The target is a bacterial acetylglutamate kinase.

Target sequence: MRVTDAETMEVVEMVLGGLVNKEIVSLINKHGGKAVGLTGKDGHFIRARKLFLKTDGDEDVDIGQVGEIEAIDPALVSLLDSQDFIPVVAPIGVGVDGEAYNINADLVAGKLAETLRAEKLVLMTNTRACWTSRASC

Starting minibinder: LFLLDLVVIVIISKDDDDEEDDEDKKASDEILEIIIDFLEDLAEIVEEAVKDDPEAKEEFKKGLSEAKKELKKAKKSKGTRIVLNIGNIKIPLS

Folding the sequences together gives this model.
């Protein structure tokens, strides 16, 4: 699916924000962790704007409920982190229109690492770890 | 058509234990061990899900090995915060 319409986004939100997210939460908690599942809707902490693809002309291509990051508010994650909770974040943001937007997980993870000043960003998909406090990866 | 992106971001914090007592250091290391154990459980689920795709299985095992290596290195470091991205792993739902 290159385009995410509103009905498809409802399924994506249920699967990624609910089913998959809580499965990970359960696995972490099984080992004694205090995992908490979040999307960007929680406390409006991942704010998104609708992403459009540029074409050769001036016209933007509407690809539906796909977003880019406008801002991340670190307050909720920092609060949970300070109490030894383990935040488990689905890459779903909220727009000014109140709609949910699917966001590229690598971009969300990178922006989170930057905003929280994390020393490490570990990406399991390409097996390469990056230090976010340094410019090089 | 129904490929699941296993997409989740886990935030792990280890406080600088130079300033704190032994209780704080012990709790931070415990969280890192919990995540390593979770990754081993996750590995069982994912490897079963992609058992008929040797290339996907090998790529996941490589990513898992690297993630565990980095978490183990973090246990020896001070004041480390880690964002773990378990994302862009495409597994079939059926």
């Amino acid at each position: 699916m290159r385009v995410t319409d509103a009905e498809t986004m409802e399924v994506v939100e249920m699967v990624l924000g609910g089913l998959v997210n809580k499965e990970i939460v359960s696995l972490i908690n099984k080992h004694g962790g205090k995992a908490v599942g979040l999307t960007g809707k929680d406390g409006h902490f991942i704010r998104a704007r609708k992403l459009f693809l540029k074409t050769d002309g001036d016209e933007d291509v509407d690809i539906g409920q796909v977003g880019e990051i406008e801002a991340i508010d670190p307050a909720l994650v920092s609060l949970l982190d300070s109490q030894d909770f383990i935040p488990v974040v689905a890459p779903i943001g909220v727009g000014v229109d109140g709609e949910a937007y699917n966001i590229n997980a690598d971009l969300v993870a990178g922006k989170l690492a930057e905003t929280l000043r994390a020393e490490k960003l570990v990406l399991m998909t390409n097996t390469r770890a990056c230090w976010t406090s340094r410019a090089s990866c | 058509l129904f490929l699941l992106d296993l997409v989740v971001i886990v935030i792990i914090s280890k406080d600088d234990d130079d300033e704190e007592d032994d209780e704080d250091k012990k709790a931070s290391d415990e969280i890192l061990e919990i995540i390593i154990d979770f990754l081993e459980d996750l590995a069982e689920i994912v490897e079963e899900a992609v058992k008929d795709d040797p290339e996907a299985k090998e790529e996941f095992k490589k990513g898992l090995s690297e993630a565990k290596k980095e978490l183990k290195k973090a246990k020896k470091s001070k004041g480390t915060r880690i964002v773990l991205n378990i994302g862009n792993i495409k597994i079939p739902l059926s």

All structures and shifts in binding described here are computed predictions, and none has been measured.

The first trial is F38L/K62T/V83P. The binder's helical Phe38 rests on target Ile24, Leu27 and Ile28, while Lys62 has no lasting contact. Val83, in the second strand, forms backbone hydrogen bonds with target Lys120 and Val122. The variant is far inferior by the score and cannot be placed reliably. Proline lacks a backbone NH, so broken strand pairing is a likely cause, though the smaller residue at 38 may contribute.

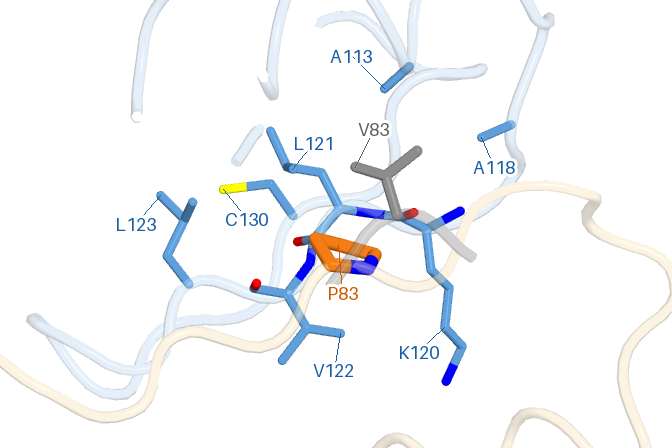
V83P near target Lys120, Leu121 and Val122, with the old side chain gray, the new one orange and target residues blue. Here and below, any dashes link polar atoms that lie close in one sampled model; the text goes by what most predictions agree on, which may be fewer bonds.

Next, again from the start, comes I11V/L42M/A67Y. Ile11 and Leu42 only graze the target, and Ala67, in the second helix, meets target Met124. This one is inferior. Tyr67 spreads over target Val122, Leu123 and Met124, but binder Leu39 and Leu84 lose Met124, so the ring may be crowding out its neighbors.

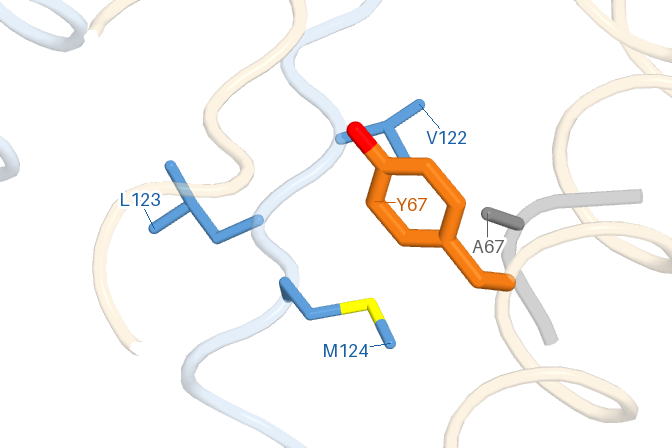
A67Y with target Val122, Leu123 and Met124.

In I31Y/N88K/I89Q, the old Ile31 lies against target Asp84 and Ile86, Asn88 hydrogen-bonds to target Asp106, and Ile89 brushes target Thr125. The score is about level, so the starting sequence remains the working design. Tyr31 has no steady contact and Lys88 drops the hydrogen bond, suggesting that neither original interaction is essential.

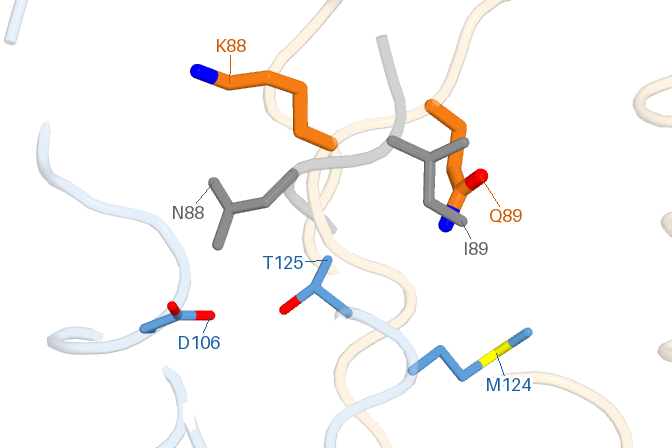
N88K/I89Q near target Asp106, Met124 and Thr125.

I45G/G79K/N88H replaces Asn88 again, along with Ile45, which touches target Leu27, and loop residue Gly79, which skims target Glu119. Again the score hardly moves. Gly45 and Lys79 make no lasting contact and His88 only faint ones, so these positions seem forgiving. The changes are not kept.

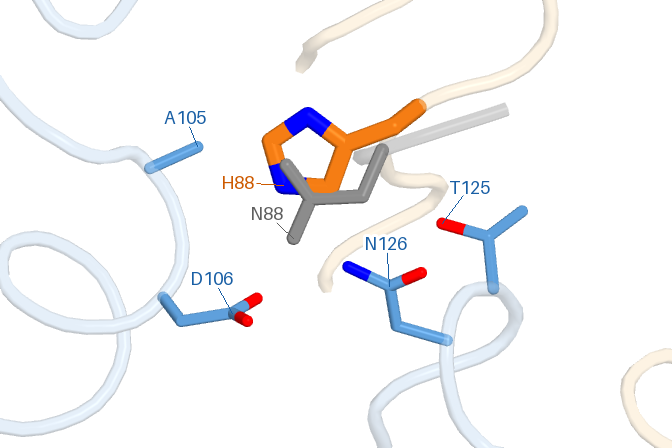
N88H with target Ala105, Asp106, Thr125 and Asn126.

The fifth trial is I9R/L64Y/L84Y. Ile9, in the first strand, sits against target Val89 and Leu112. Leu64 and Leu84 both touch target Met124, and Leu84 also meets Val122. By the score, the result is far inferior. The binder shifts, with Arg9 forming a salt bridge to target Asp106 and Tyr84 losing its old partners, while Tyr64 keeps Met124. A charge in a greasy site plausibly displaces the strand, though the tyrosines could share the blame.

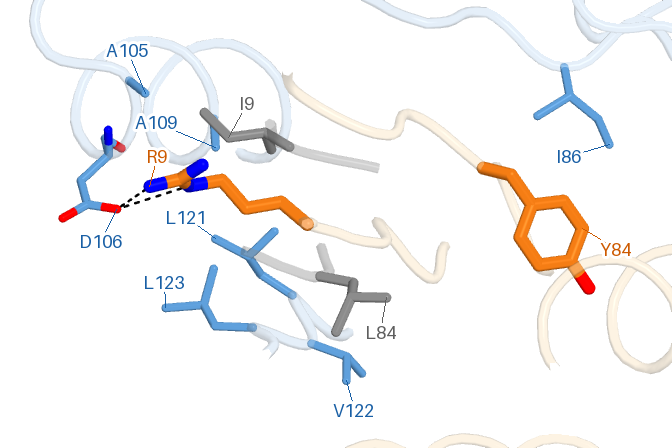
I9R/L84Y with target Asp106, Ala109, Val122 and Leu123.

V10M/E70Q/N85L changes the lightly engaged Val10 and two polar residues: Glu70, salt-bridged to target Lys120, and Asn85, hydrogen-bonded to target Asp106. The variant roughly ties with the working design and is set aside. Gln70 still hydrogen-bonds to Lys120, and Leu85 keeps the backbone pairing with target Val122 and Met124. That pairing probably matters more than the side chain at 85.

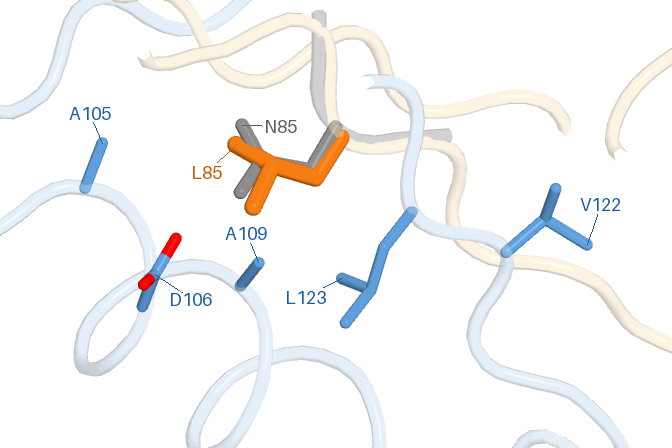
N85L among target Asp106, Ala109, Val122 and Leu123.

With I35Q/F38G/A74G, the first helix gives up Phe38 and Ile35, which lies on target Ile28 and Ile86. Ala74 has no regular partner. This variant proves far inferior, with no dependable bound structure. It likely strips the helix of its hydrophobic face, and the glycines may also loosen both helices.

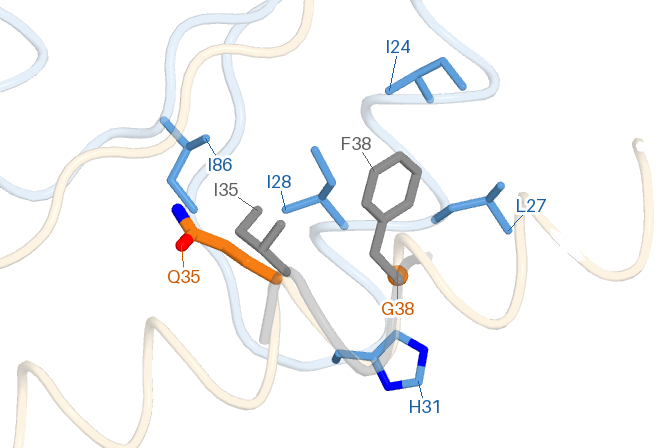
F38G/I35Q near target Ile24, Leu27, Ile28 and Ile86.

I35M/I45H/V83T revisits Ile35, Ile45 and Val83, whose side chain nestles among target Ala109, Ala113 and Leu121. The score rates it inferior. Met35 keeps the old contacts and His45 only grazes target Leu27, but the binder moves and Thr83 has no steady contact. Threonine resembles valine in shape, so its hydroxyl may be what this nonpolar pocket dislikes.

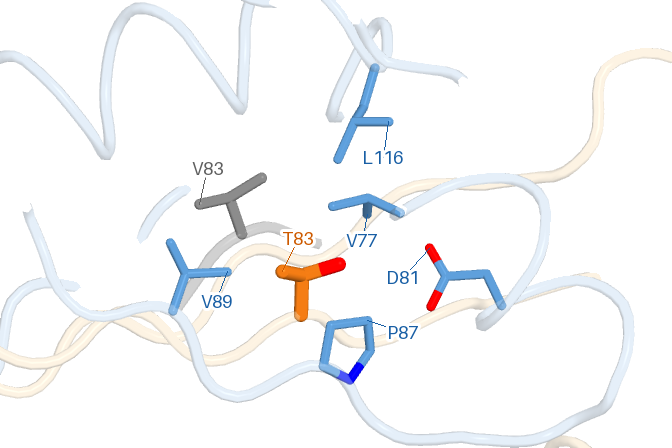
V83T with target Val77, Pro87, Val89 and Leu116.

The ninth trial, I11R/A56E/I91F, alters residues that do little. Ile11 brushes target Val77 and Leu116, and neither Ala56 nor Ile91 holds a contact. It is superior by the score and becomes the working design. Arg11 forms a salt bridge with target Asp84, Glu56 comes near target Asn126, and Phe91 covers target Val20 and Ile24. Binder Phe2 and Leu6 also pick up target Leu16. Covering more hydrophobic surface could explain the predicted gain, but no change is tested alone.

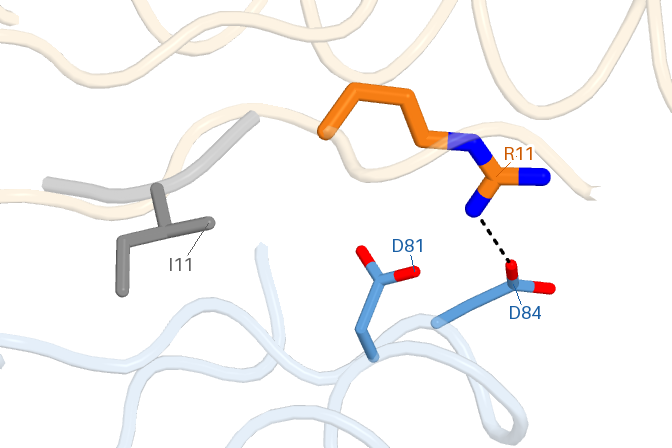
I11R with target Asp81 and Asp84.

On that background comes L4Y/I31L/E70I. Leu4 touches target Ile24, Ile31 meets target Asp84 and Ile86, and Glu70 pairs with target Lys120. The outcome is an inferior score. Tyr4 moves to target Val20, Leu31 keeps only Ile86, and Ile70 touches Lys120 without any polar bond. Losing that bond may hurt, as may the departure of binder Phe2 and Leu6 from target Leu16.

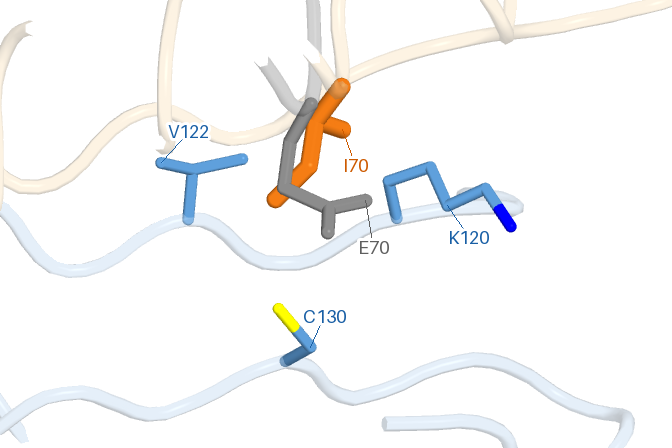
E70I with target Lys120 and Val122.

Then there is I9T/I35L/P92N. Ile9 now lies among target Val77, Pro87 and Leu116, Ile35 is on target Ile28 and Ile86, and Pro92 skims target Glu23. The variant comes out far inferior. Thr9 keeps a backbone bond to Pro87 but trades its side-chain partners for target Leu112, Leu35 hardly reaches its patch, and Asn92 is free. Poorer hydrophobic filling at 9 and 35 is a reasonable explanation.

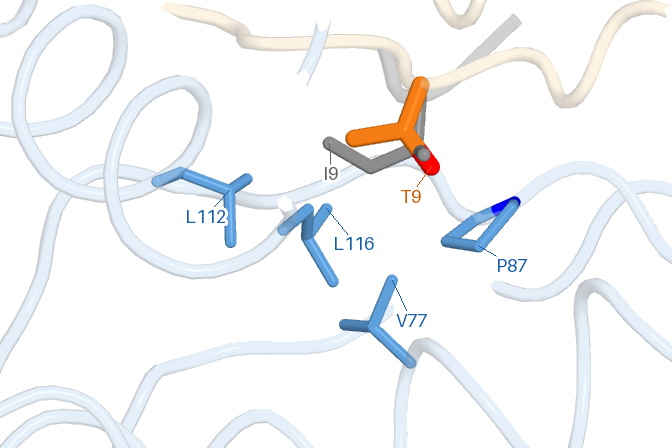
I9T among target Val77, Pro87, Leu112 and Leu116.

In V7I/F38V/N85P, the old Val7 pairs with target Val89 through its backbone and touches target Ala109 and Leu112. Phe38 anchors the first helix, and Asn85 pairs with the target's strand. This combination is far inferior by the score. The binder shifts, Val38 loses target Ile24, and Pro85 loses the backbone bonds, while Ile7 adds contacts. The proline and the missing ring are the likelier culprits.

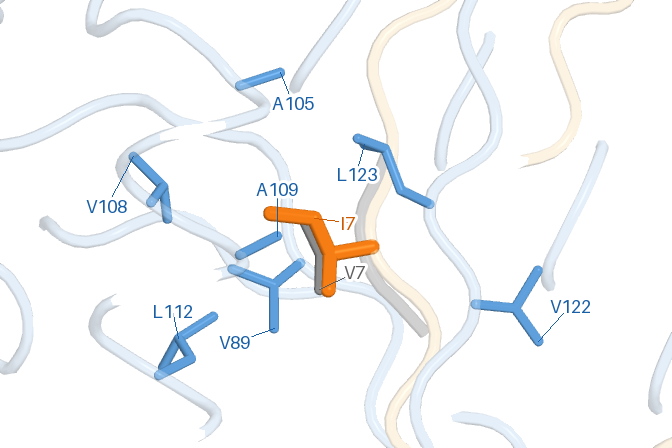
V7I with target Val89, Val108, Ala109 and Leu112.

V7I/K73R/K90P repeats the Val7 change alongside replacements of two lysines that have no steady contact. The score finds it superior, and it takes over as the working design. Ile7 keeps the old contacts and adds target Pro91 and Val108. Arg73 sits near the like-charged target Lys120, and Pro90 just reaches target Asn126. A better-filled pocket at 7 is the simplest reading, although the companions may help. It also suggests that Ile7 is not the problem in the previous trial.

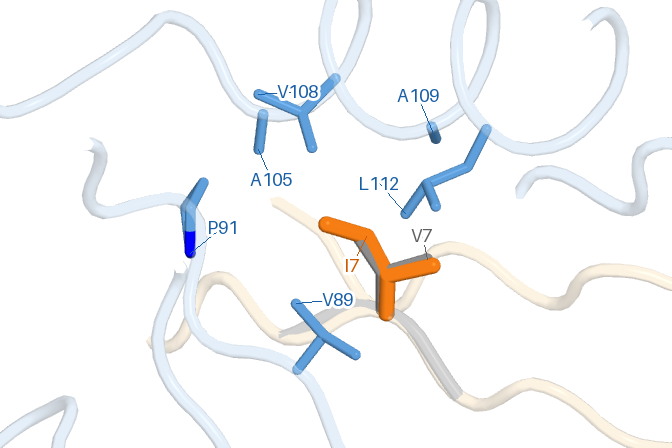
V7I with target Val89, Pro91, Val108, Ala109 and Leu112.

L3N/L4I/L6R changes the start of the first strand. Leu3 is unengaged, Leu4 touches target Ile24, and Leu6 is surrounded by target Leu16, Asn21, Ile24, Val88 and Ala90. Against the new working design, it is far inferior. Ile4 moves to target Val20, and Arg6 hydrogen-bonds to the Leu16 backbone but loses Val88. That bond probably cannot pay for burying a charge.

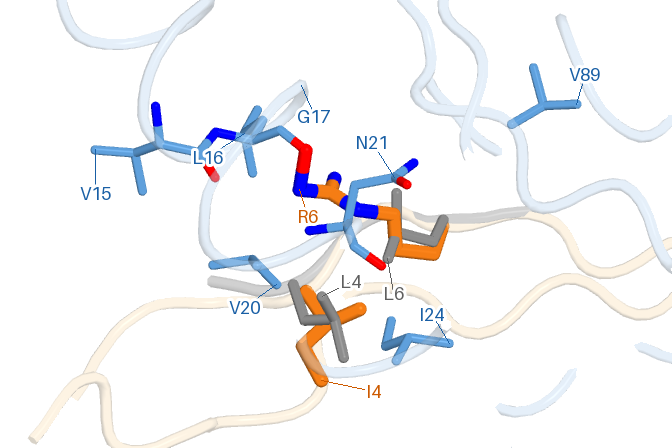
L6R/L4I near target Leu16, Val20, Asn21 and Ile24.

I7T/L64P/A67R replaces Ile7 in its pocket, plus Leu64 and Ala67, both on target Met124. Here too the score is far inferior. Thr7 loses target Pro91 and Val108, Pro64 loses contact, and Arg67 only brushes Met124. Binder Glu56 and Glu70 also lose their salt bridges, consistent with proline distorting the second helix.

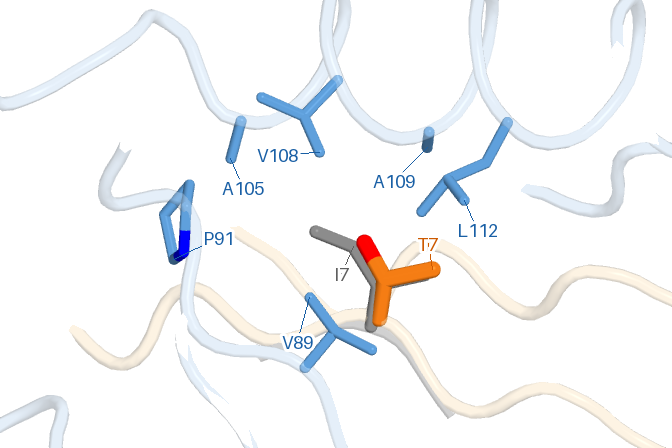
I7T with target Val89, Pro91, Val108, Ala109 and Leu112.

In F2M/I89L/F91H, the outgoing Phe2 lies on target Val15 and Leu16, Ile89 on target Thr125, and Phe91 on target Val20 and Ile24. The variant is inferior. Met2 keeps only Val15, Leu89 adds target Met124, and His91 leaves its patch to hydrogen-bond with target Glu23. Reduced hydrophobic cover seems to outweigh those additions.

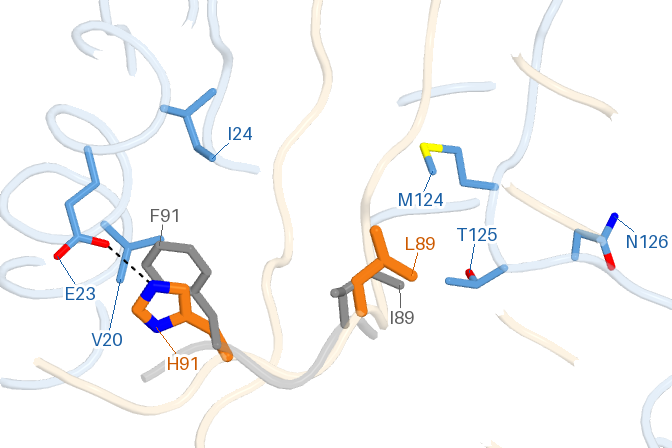
F91H/I89L with target Val20, Glu23, Ile24, Met124 and Thr125.

R11Y/D16E/E70D changes Arg11, which by now only grazes target Asp81, the contact-free loop residue Asp16, and Glu70, still paired with target Lys120. It scores as inferior. Tyr11 leans on Asp81 and Glu16 stays free, while Asp70 loses the salt bridge, perhaps because it is too short to reach well.

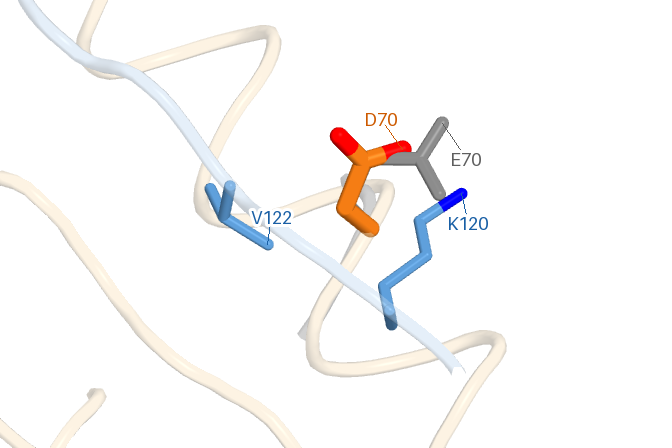
E70D with target Lys120 and Val122.

The best design overall carries I11R/A56E/I91F and V7I/K73R/K90P. It is far superior to the start by the score, with a confidently predicted interface.

Final sequence: LFLLDLIVIVRISKDDDDEEDDEDKKASDEILEIIIDFLEDLAEIVEEAVKDDPEEKEEFKKGLSEAKKELKRAKKSKGTRIVLNIGNIPFPLS

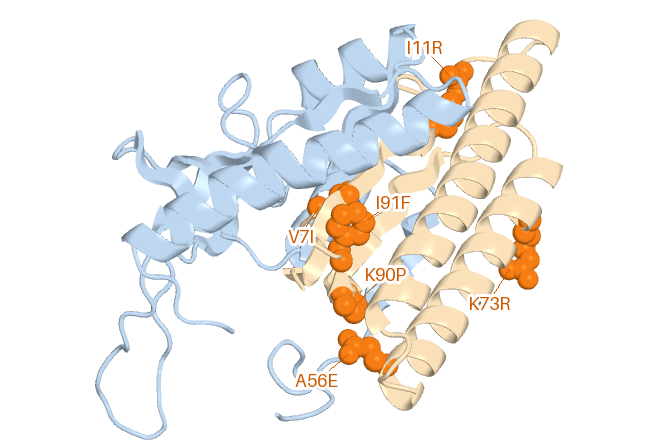
The final complex, with the target pale blue, the binder pale orange and the side chains that differ from the start as orange spheres.

The predictions favor a binder that pairs with two target strands: binder positions 7 and 9 with target Val89 and Pro87, and binder 81 to 87 along target Glu119 to Asn126. Nonpolar side chains suit the pockets there, namely Leu6, Ile7, Ile9 and Val83. Binder Ile35 and Phe38 cover the target helix around Ile28, while Phe2 and Phe91 cover the stretch from target Val15 to Ile24. Binder Leu39, Phe60, Leu64 and a small residue at 67 share target Met124.

At the rim, a long polar residue at binder 70, glutamate or glutamine, suits target Lys120, and Glu56 pairs with target Arg128. Binder positions 31, 45 and 88 appear tolerant. Since the changes always come in groups, these assignments are inferences, but the predictions disfavor proline at 64, 83 or 85, shrinking Phe38, and putting polar or charged groups in the hydrophobic pockets, even when they gain a hydrogen bond or salt bridge.